Designing a small binder for a CopC family protein

The target is a copper resistance protein of the CopC family from Alphaproteobacteria, and the sequence used may be just one domain of it.

The target sequence: MKTLRILIAGAVSSLLFVSTAWPHAHLDRASPAERAEETTSPAAVTLTFTQEIELTLSSIKVTNGKGEPIPTGAPENVGGNRKSLRVGLPRLAPGVYKVDWAVTSVDTHRVDGSYTFAIKP

The starting design, a helical minibinder of 63 residues: PLSPAERAARRQRLIEQLSEEQFQGLIRYLLAERELRRRRGEDAEEFMDEAADEFLDELFAQQ

The site combines the target's strand residues S58, S59, T104, T108 and R110 with loops that include E54 to L57, T72 to P75, R82 and V106. All structures and binding changes here come from a computational model judging predicted interfaces, and none is measured. Each round alters the running best and is compared with it. Substitutions are always in the binder.

The first round changes L to R at position 31, R to A at position 40 and D to A at position 49. L31 and R40, in the second helix, make no lasting contact, while D49, in the third, hydrogen bonds to the target's T56. The combination is predicted to be helpful and becomes the running best. R31 now bonds to the backbone of the target's V106, A40 stays clear, and A49 only grazes T56. Elsewhere, the binder's E20 and I15 backbone engage the target's R110, and its Q24 bonds to T108, though a few earlier contacts fade. No single substitution can take the credit.

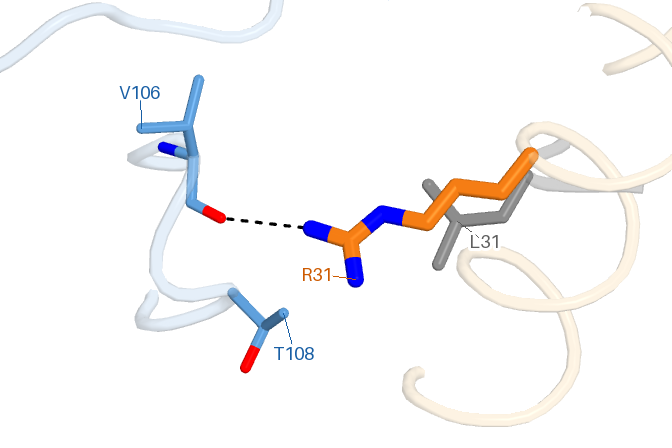
L to R at position 31 near the target's V106 and T108, with the old side chain gray, the new one orange and target residues blue. In every panel, a dashed line is a polar contact in that particular model; some don't hold up in repeat predictions, and the text doesn't count them.

Next comes F to D at position 23, in the second helix, where the ring rests against the target's T104 and R110. This is predicted to be very harmful, and the model cannot place the binder reliably. Aspartate might seem a natural partner for arginine, but it probably cannot replace the broad nonpolar surface of the ring.

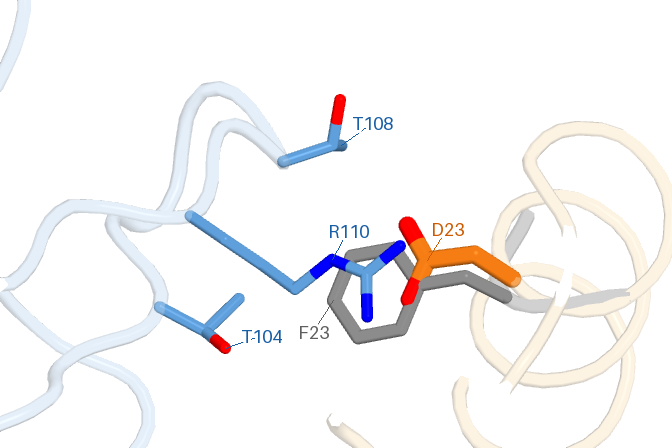
F to D at position 23, laid onto the earlier pose, with the target's T104, T108 and R110.

Round three tries F to Y at position 23, the same ring lying on the target's T104 and R110. The variant is expected to be a much weaker binder. Tyrosine keeps that packing and adds hydrogen bonds to T104 and the T108 backbone, while the binder's Q24 loses its bond to T108. Perhaps burying a hydroxyl here costs more than the new bonds repay.

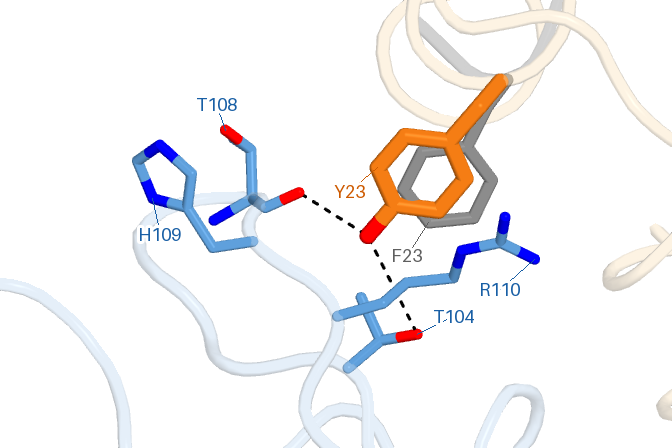
F to Y at position 23, with the target's T104, T108, H109 and R110.

Round four combines R to V at position 11, Q to I at position 24 and R to N at position 34. R11, in the first helix, lies against the target's T56 and bonds to its backbone. In the second helix, Q24 bonds to T108 and R34 forms a salt bridge with E54. The set is predicted to be very harmful, leaving no trustworthy placement. Each change removes a polar interaction's original partner, so the blame cannot be divided.

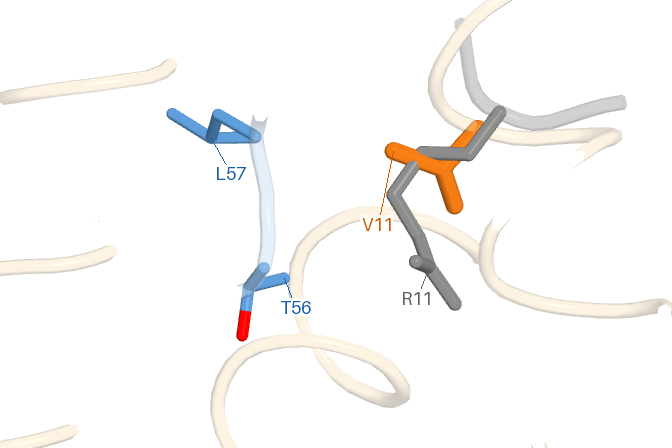
R to V at position 11, laid onto the earlier pose, with the target's T56 and L57.

In round five, Q to E at position 24 replaces the amide that bonds to the target's T108. We expect a weaker binder. E24 finds no lasting partner, and the binder's R11, I15 and E20 lose polar contacts too. Glutamate has nearly the shape of glutamine, but its side chain cannot donate a hydrogen bond, which may matter here.

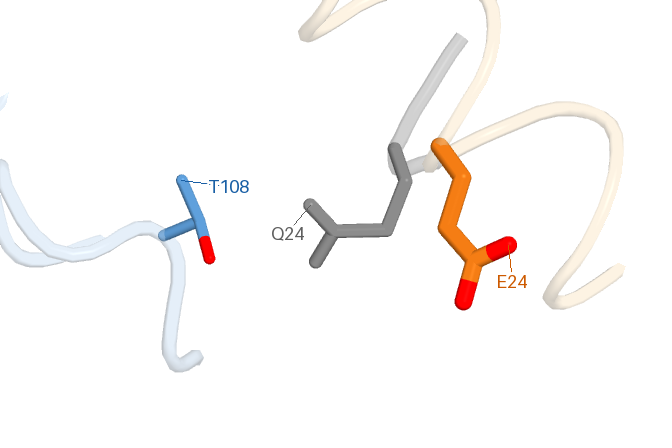
Q to E at position 24, beside the target's T108.

Round six takes that same partner of T108 to the opposite charge, with Q to K at position 24. The substitution is predicted to be harmful. Lysine keeps a bond to T108, and the binder's L26 and I27 gain packing, so the contacts do not explain the loss. Taken with glutamate, this suggests that a neutral amide suits the spot better than either charge.

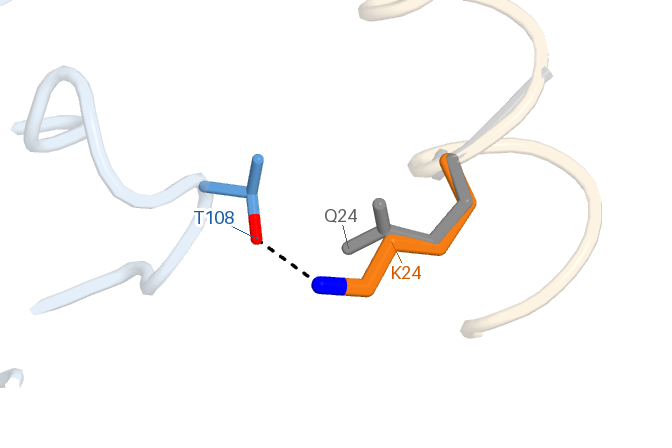
Q to K at position 24, beside the target's T108.

Round seven brings together E to L at position 16, F to Y at position 23 and Q to K at position 24. E16, in the first helix, only brushes the target's R110, while F23 covers T104 and R110, and Q24 bonds to T108. This design is expected to be a far weaker binder, and its position is uncertain. The tyrosine and lysine were each unfavorable alone, so we learn little about leucine.

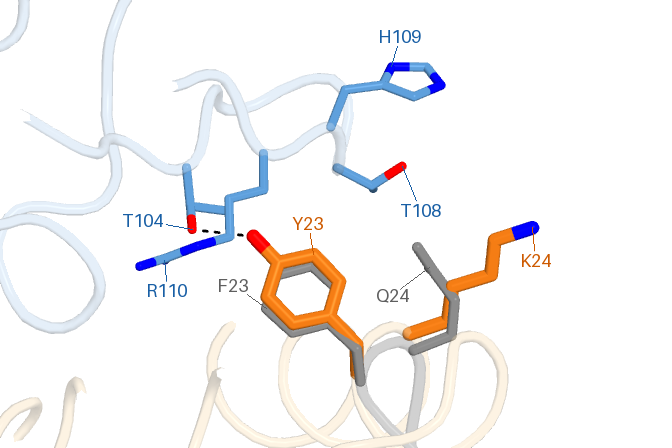
F to Y at position 23 and Q to K at position 24, with the target's T104, T108, H109 and R110.

Round eight makes one change, R to S at position 11, where arginine lies along the target's T56 and bonds to its backbone. The effect is predicted to be very harmful, with no dependable binding arrangement. Serine, like the valine tried earlier, is probably too short to provide both the packing and the bond.

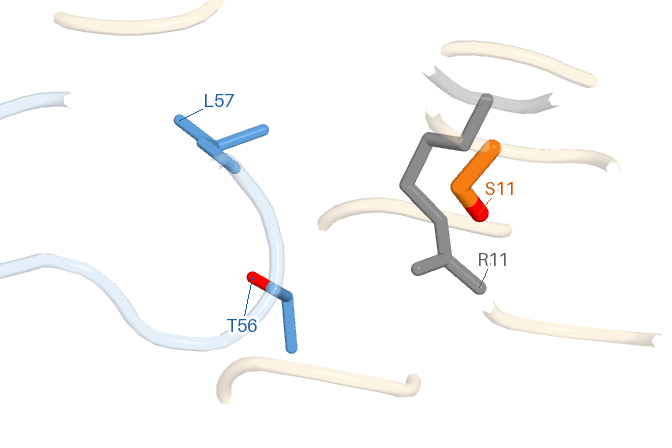
R to S at position 11, laid onto the earlier pose, with the target's T56 and L57.

Round nine changes M to S at position 48, a loop residue that just skims the target's T56. The result is expected to be a stronger binder, and it becomes the running best. Serine also only skims T56. Elsewhere, the binder's L18 backbone bonds to R110 and its I27 settles against T108, while R31 and R34 lose their links to V106 and E54. The benefit may be indirect, with a small polar residue letting the loop sit differently.

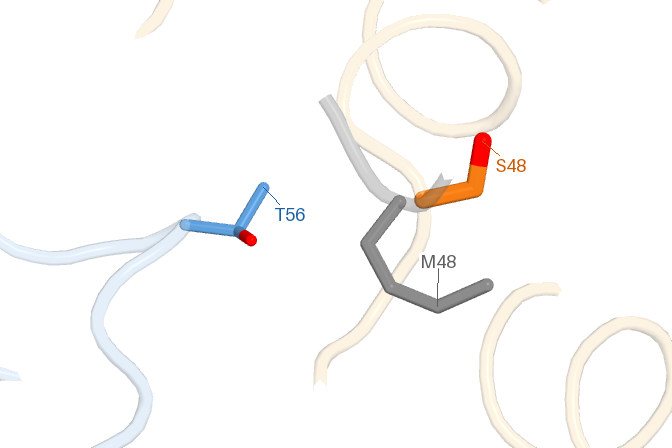
M to S at position 48, near the target's T56.

Round ten changes E to Q at position 6, L to E at position 36 and F to H at position 47. E6 and L36, in the first and second helices, have no regular partner on the target. F47, in the loop, nestles against the target's E54, T56 and L57, and its backbone bonds to T56. Together these are predicted to be harmful. None of the new residues holds a contact, although the binder's R31 and R34 now pair with E54. Losing the phenylalanine's packing is the likeliest cause, but it is not isolated.

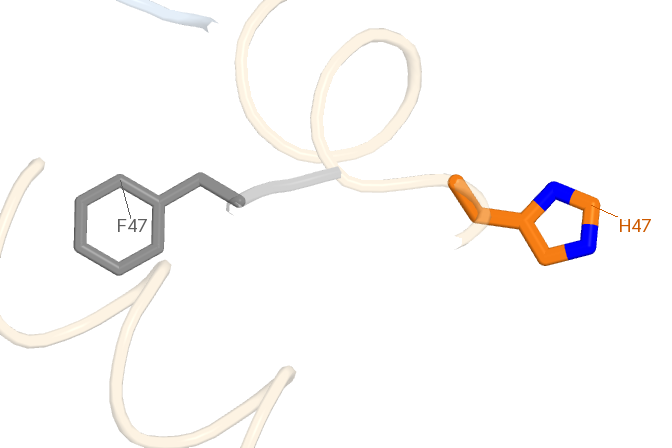
F to H at position 47, with the old binder laid onto the new pose and no target residue close enough to draw.

Round eleven makes Q to N at position 12, E to D at position 20 and I to L at position 27. Q12, in the first helix, bonds to the target's L57 backbone and leans on S58 and S59. E20 pairs with R110, and I27 touches T108. A weaker binder is expected. N12 bonds to the S58 backbone instead and L27 still meets T108, but D20 loses R110, as do the backbones of the binder's I15 and L18. Shorter side chains may loosen this region, though we cannot say which change is responsible.

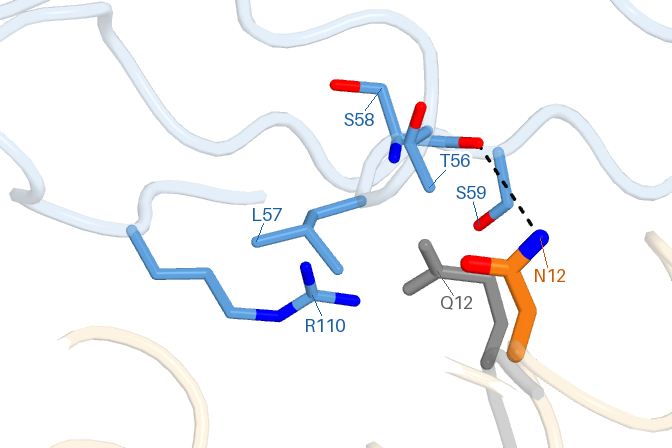
Q to N at position 12, with the target's T56, L57, S58, S59 and R110.

In round twelve, E to D at position 45 shortens a loop residue at the fringe of the target's R82. This is predicted to be harmless, with no real gain, so the running best stays. D45 remains marginal. The binder's E46 loses both a salt bridge to R82 and an unfavorable approach to E54, effects that may offset each other.

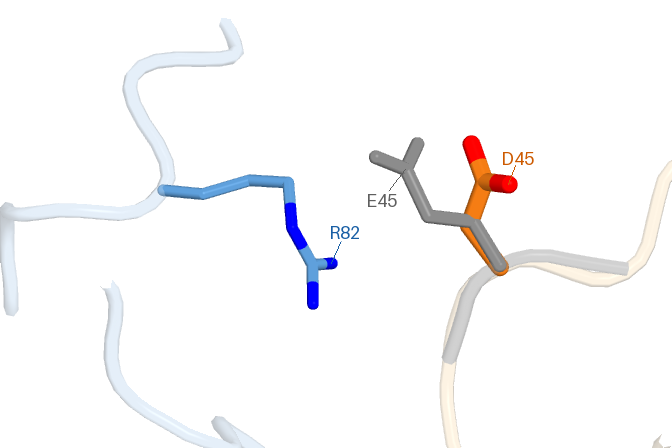
E to D at position 45, near the target's R82.

Round thirteen is L to D at position 18, in the loop between the first two helices, where the backbone bonds to the target's R110. The variant is expected to be a much weaker binder. D18 hardly reaches R110, and the binder's A8 and R11 lose hold of P75 and T56. Although the old bond came from the backbone, the leucine side chain may help to position this loop and the first helix.

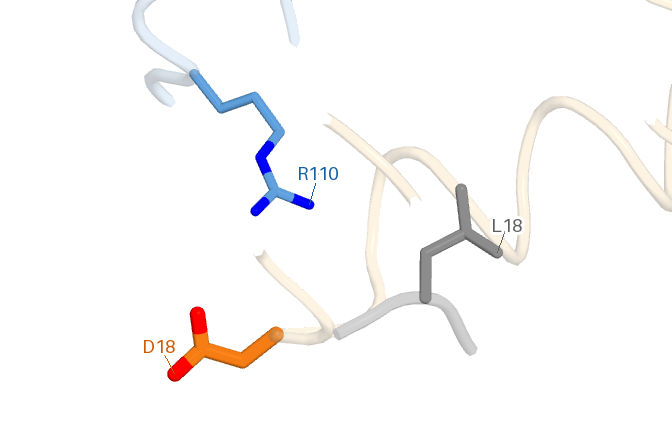
L to D at position 18 near the target's R110, with the old binder laid onto the new pose.

Round fourteen tests L to E at position 36 alone, where leucine has no persistent target contact. The substitution is predicted to be harmless but no improvement, and is not kept. Glutamate stays clear of the target as well, which points further toward position 47 as the trouble in round ten.

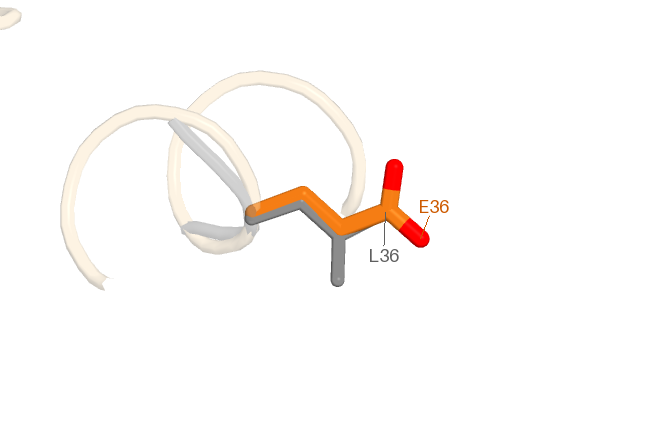
L to E at position 36, with the old binder laid onto the new pose and no target residue near enough to show.

Round fifteen combines A to H at position 5, F to Q at position 23 and R to H at position 31. A5, in the first helix, sits against the target's G73 and A74, F23 covers T104 and R110, and R31 now only grazes V106 and T108. The trio is predicted to be very harmful. The binder shifts, with H5 bonding to the T72 backbone, H31 bonding to E54, and Q23 scarcely meeting R110. Losing the ring fits the earlier results at position 23, though a bulkier residue at position 5 could contribute.

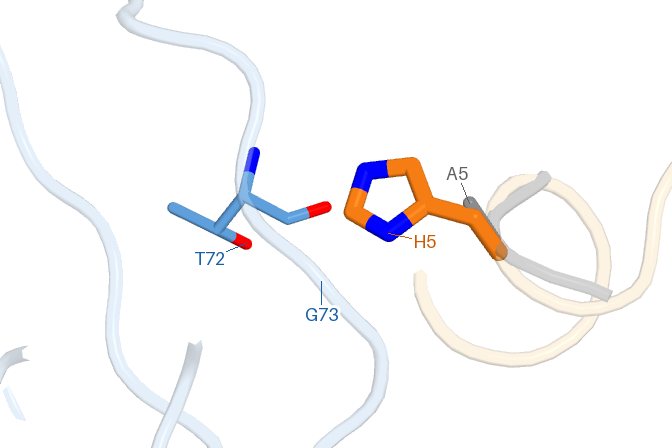
A to H at position 5 near the target's T72 and G73, with the old binder laid onto the new pose.

Round sixteen changes E to N at position 20, in the second helix, where glutamate forms a salt bridge with the target's R110. It is predicted to be harmless, about level with the running best, which stays. N20 hydrogen bonds to R110, while the binder's I27 slips off T108. A polar contact here seems to be enough, even without the charge.

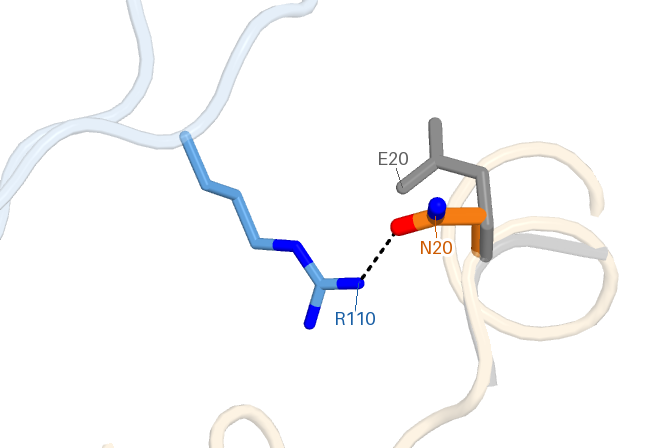
E to N at position 20, beside the target's R110.

The overall best is the design from round nine, carrying R31, A40, A49 and S48. It is expected to be a much stronger binder than the start, and its interface is modelled with confidence.

Its sequence: PLSPAERAARRQRLIEQLSEEQFQGLIRYLRAERELRRRAGEDAEEFSAEAADEFLDELFAQQ

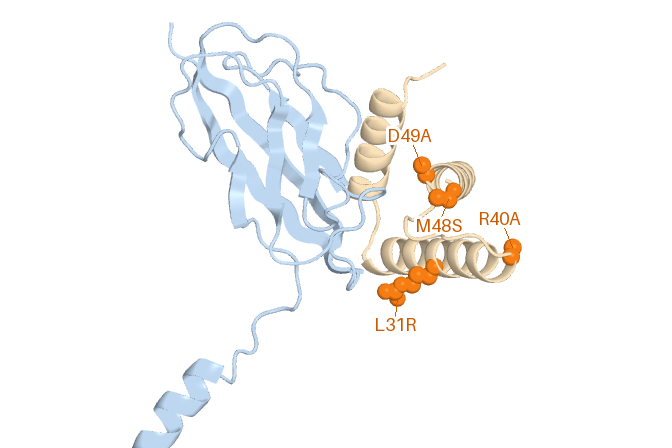
The final complex, with the target pale blue, the binder pale orange and the side chains that differ from the start as orange spheres.

So what does this target want? The predictions favor phenylalanine at binder position 23, against the target's T104 and R110, and a long arginine at position 11, reaching T56. They favor neutral glutamine at position 24 and leucine over aspartate at position 18. Less directly, they support phenylalanine at position 47, against the target's E54, T56 and L57, with serine preferred to methionine at position 48. Position 20 can meet R110 with glutamate or asparagine. The binder's small A5 and A8, polar Q12 and nonpolar I15, I27 and L30 round out the modelled interface, though none was tested alone.

The predictions argue against polar replacements at position 23, even tyrosine, against short side chains at position 11, and against a charge at position 24 or an acid at position 18. A new hydrogen bond is not enough to recommend a substitution, since several designs gain one and are still expected to bind more weakly.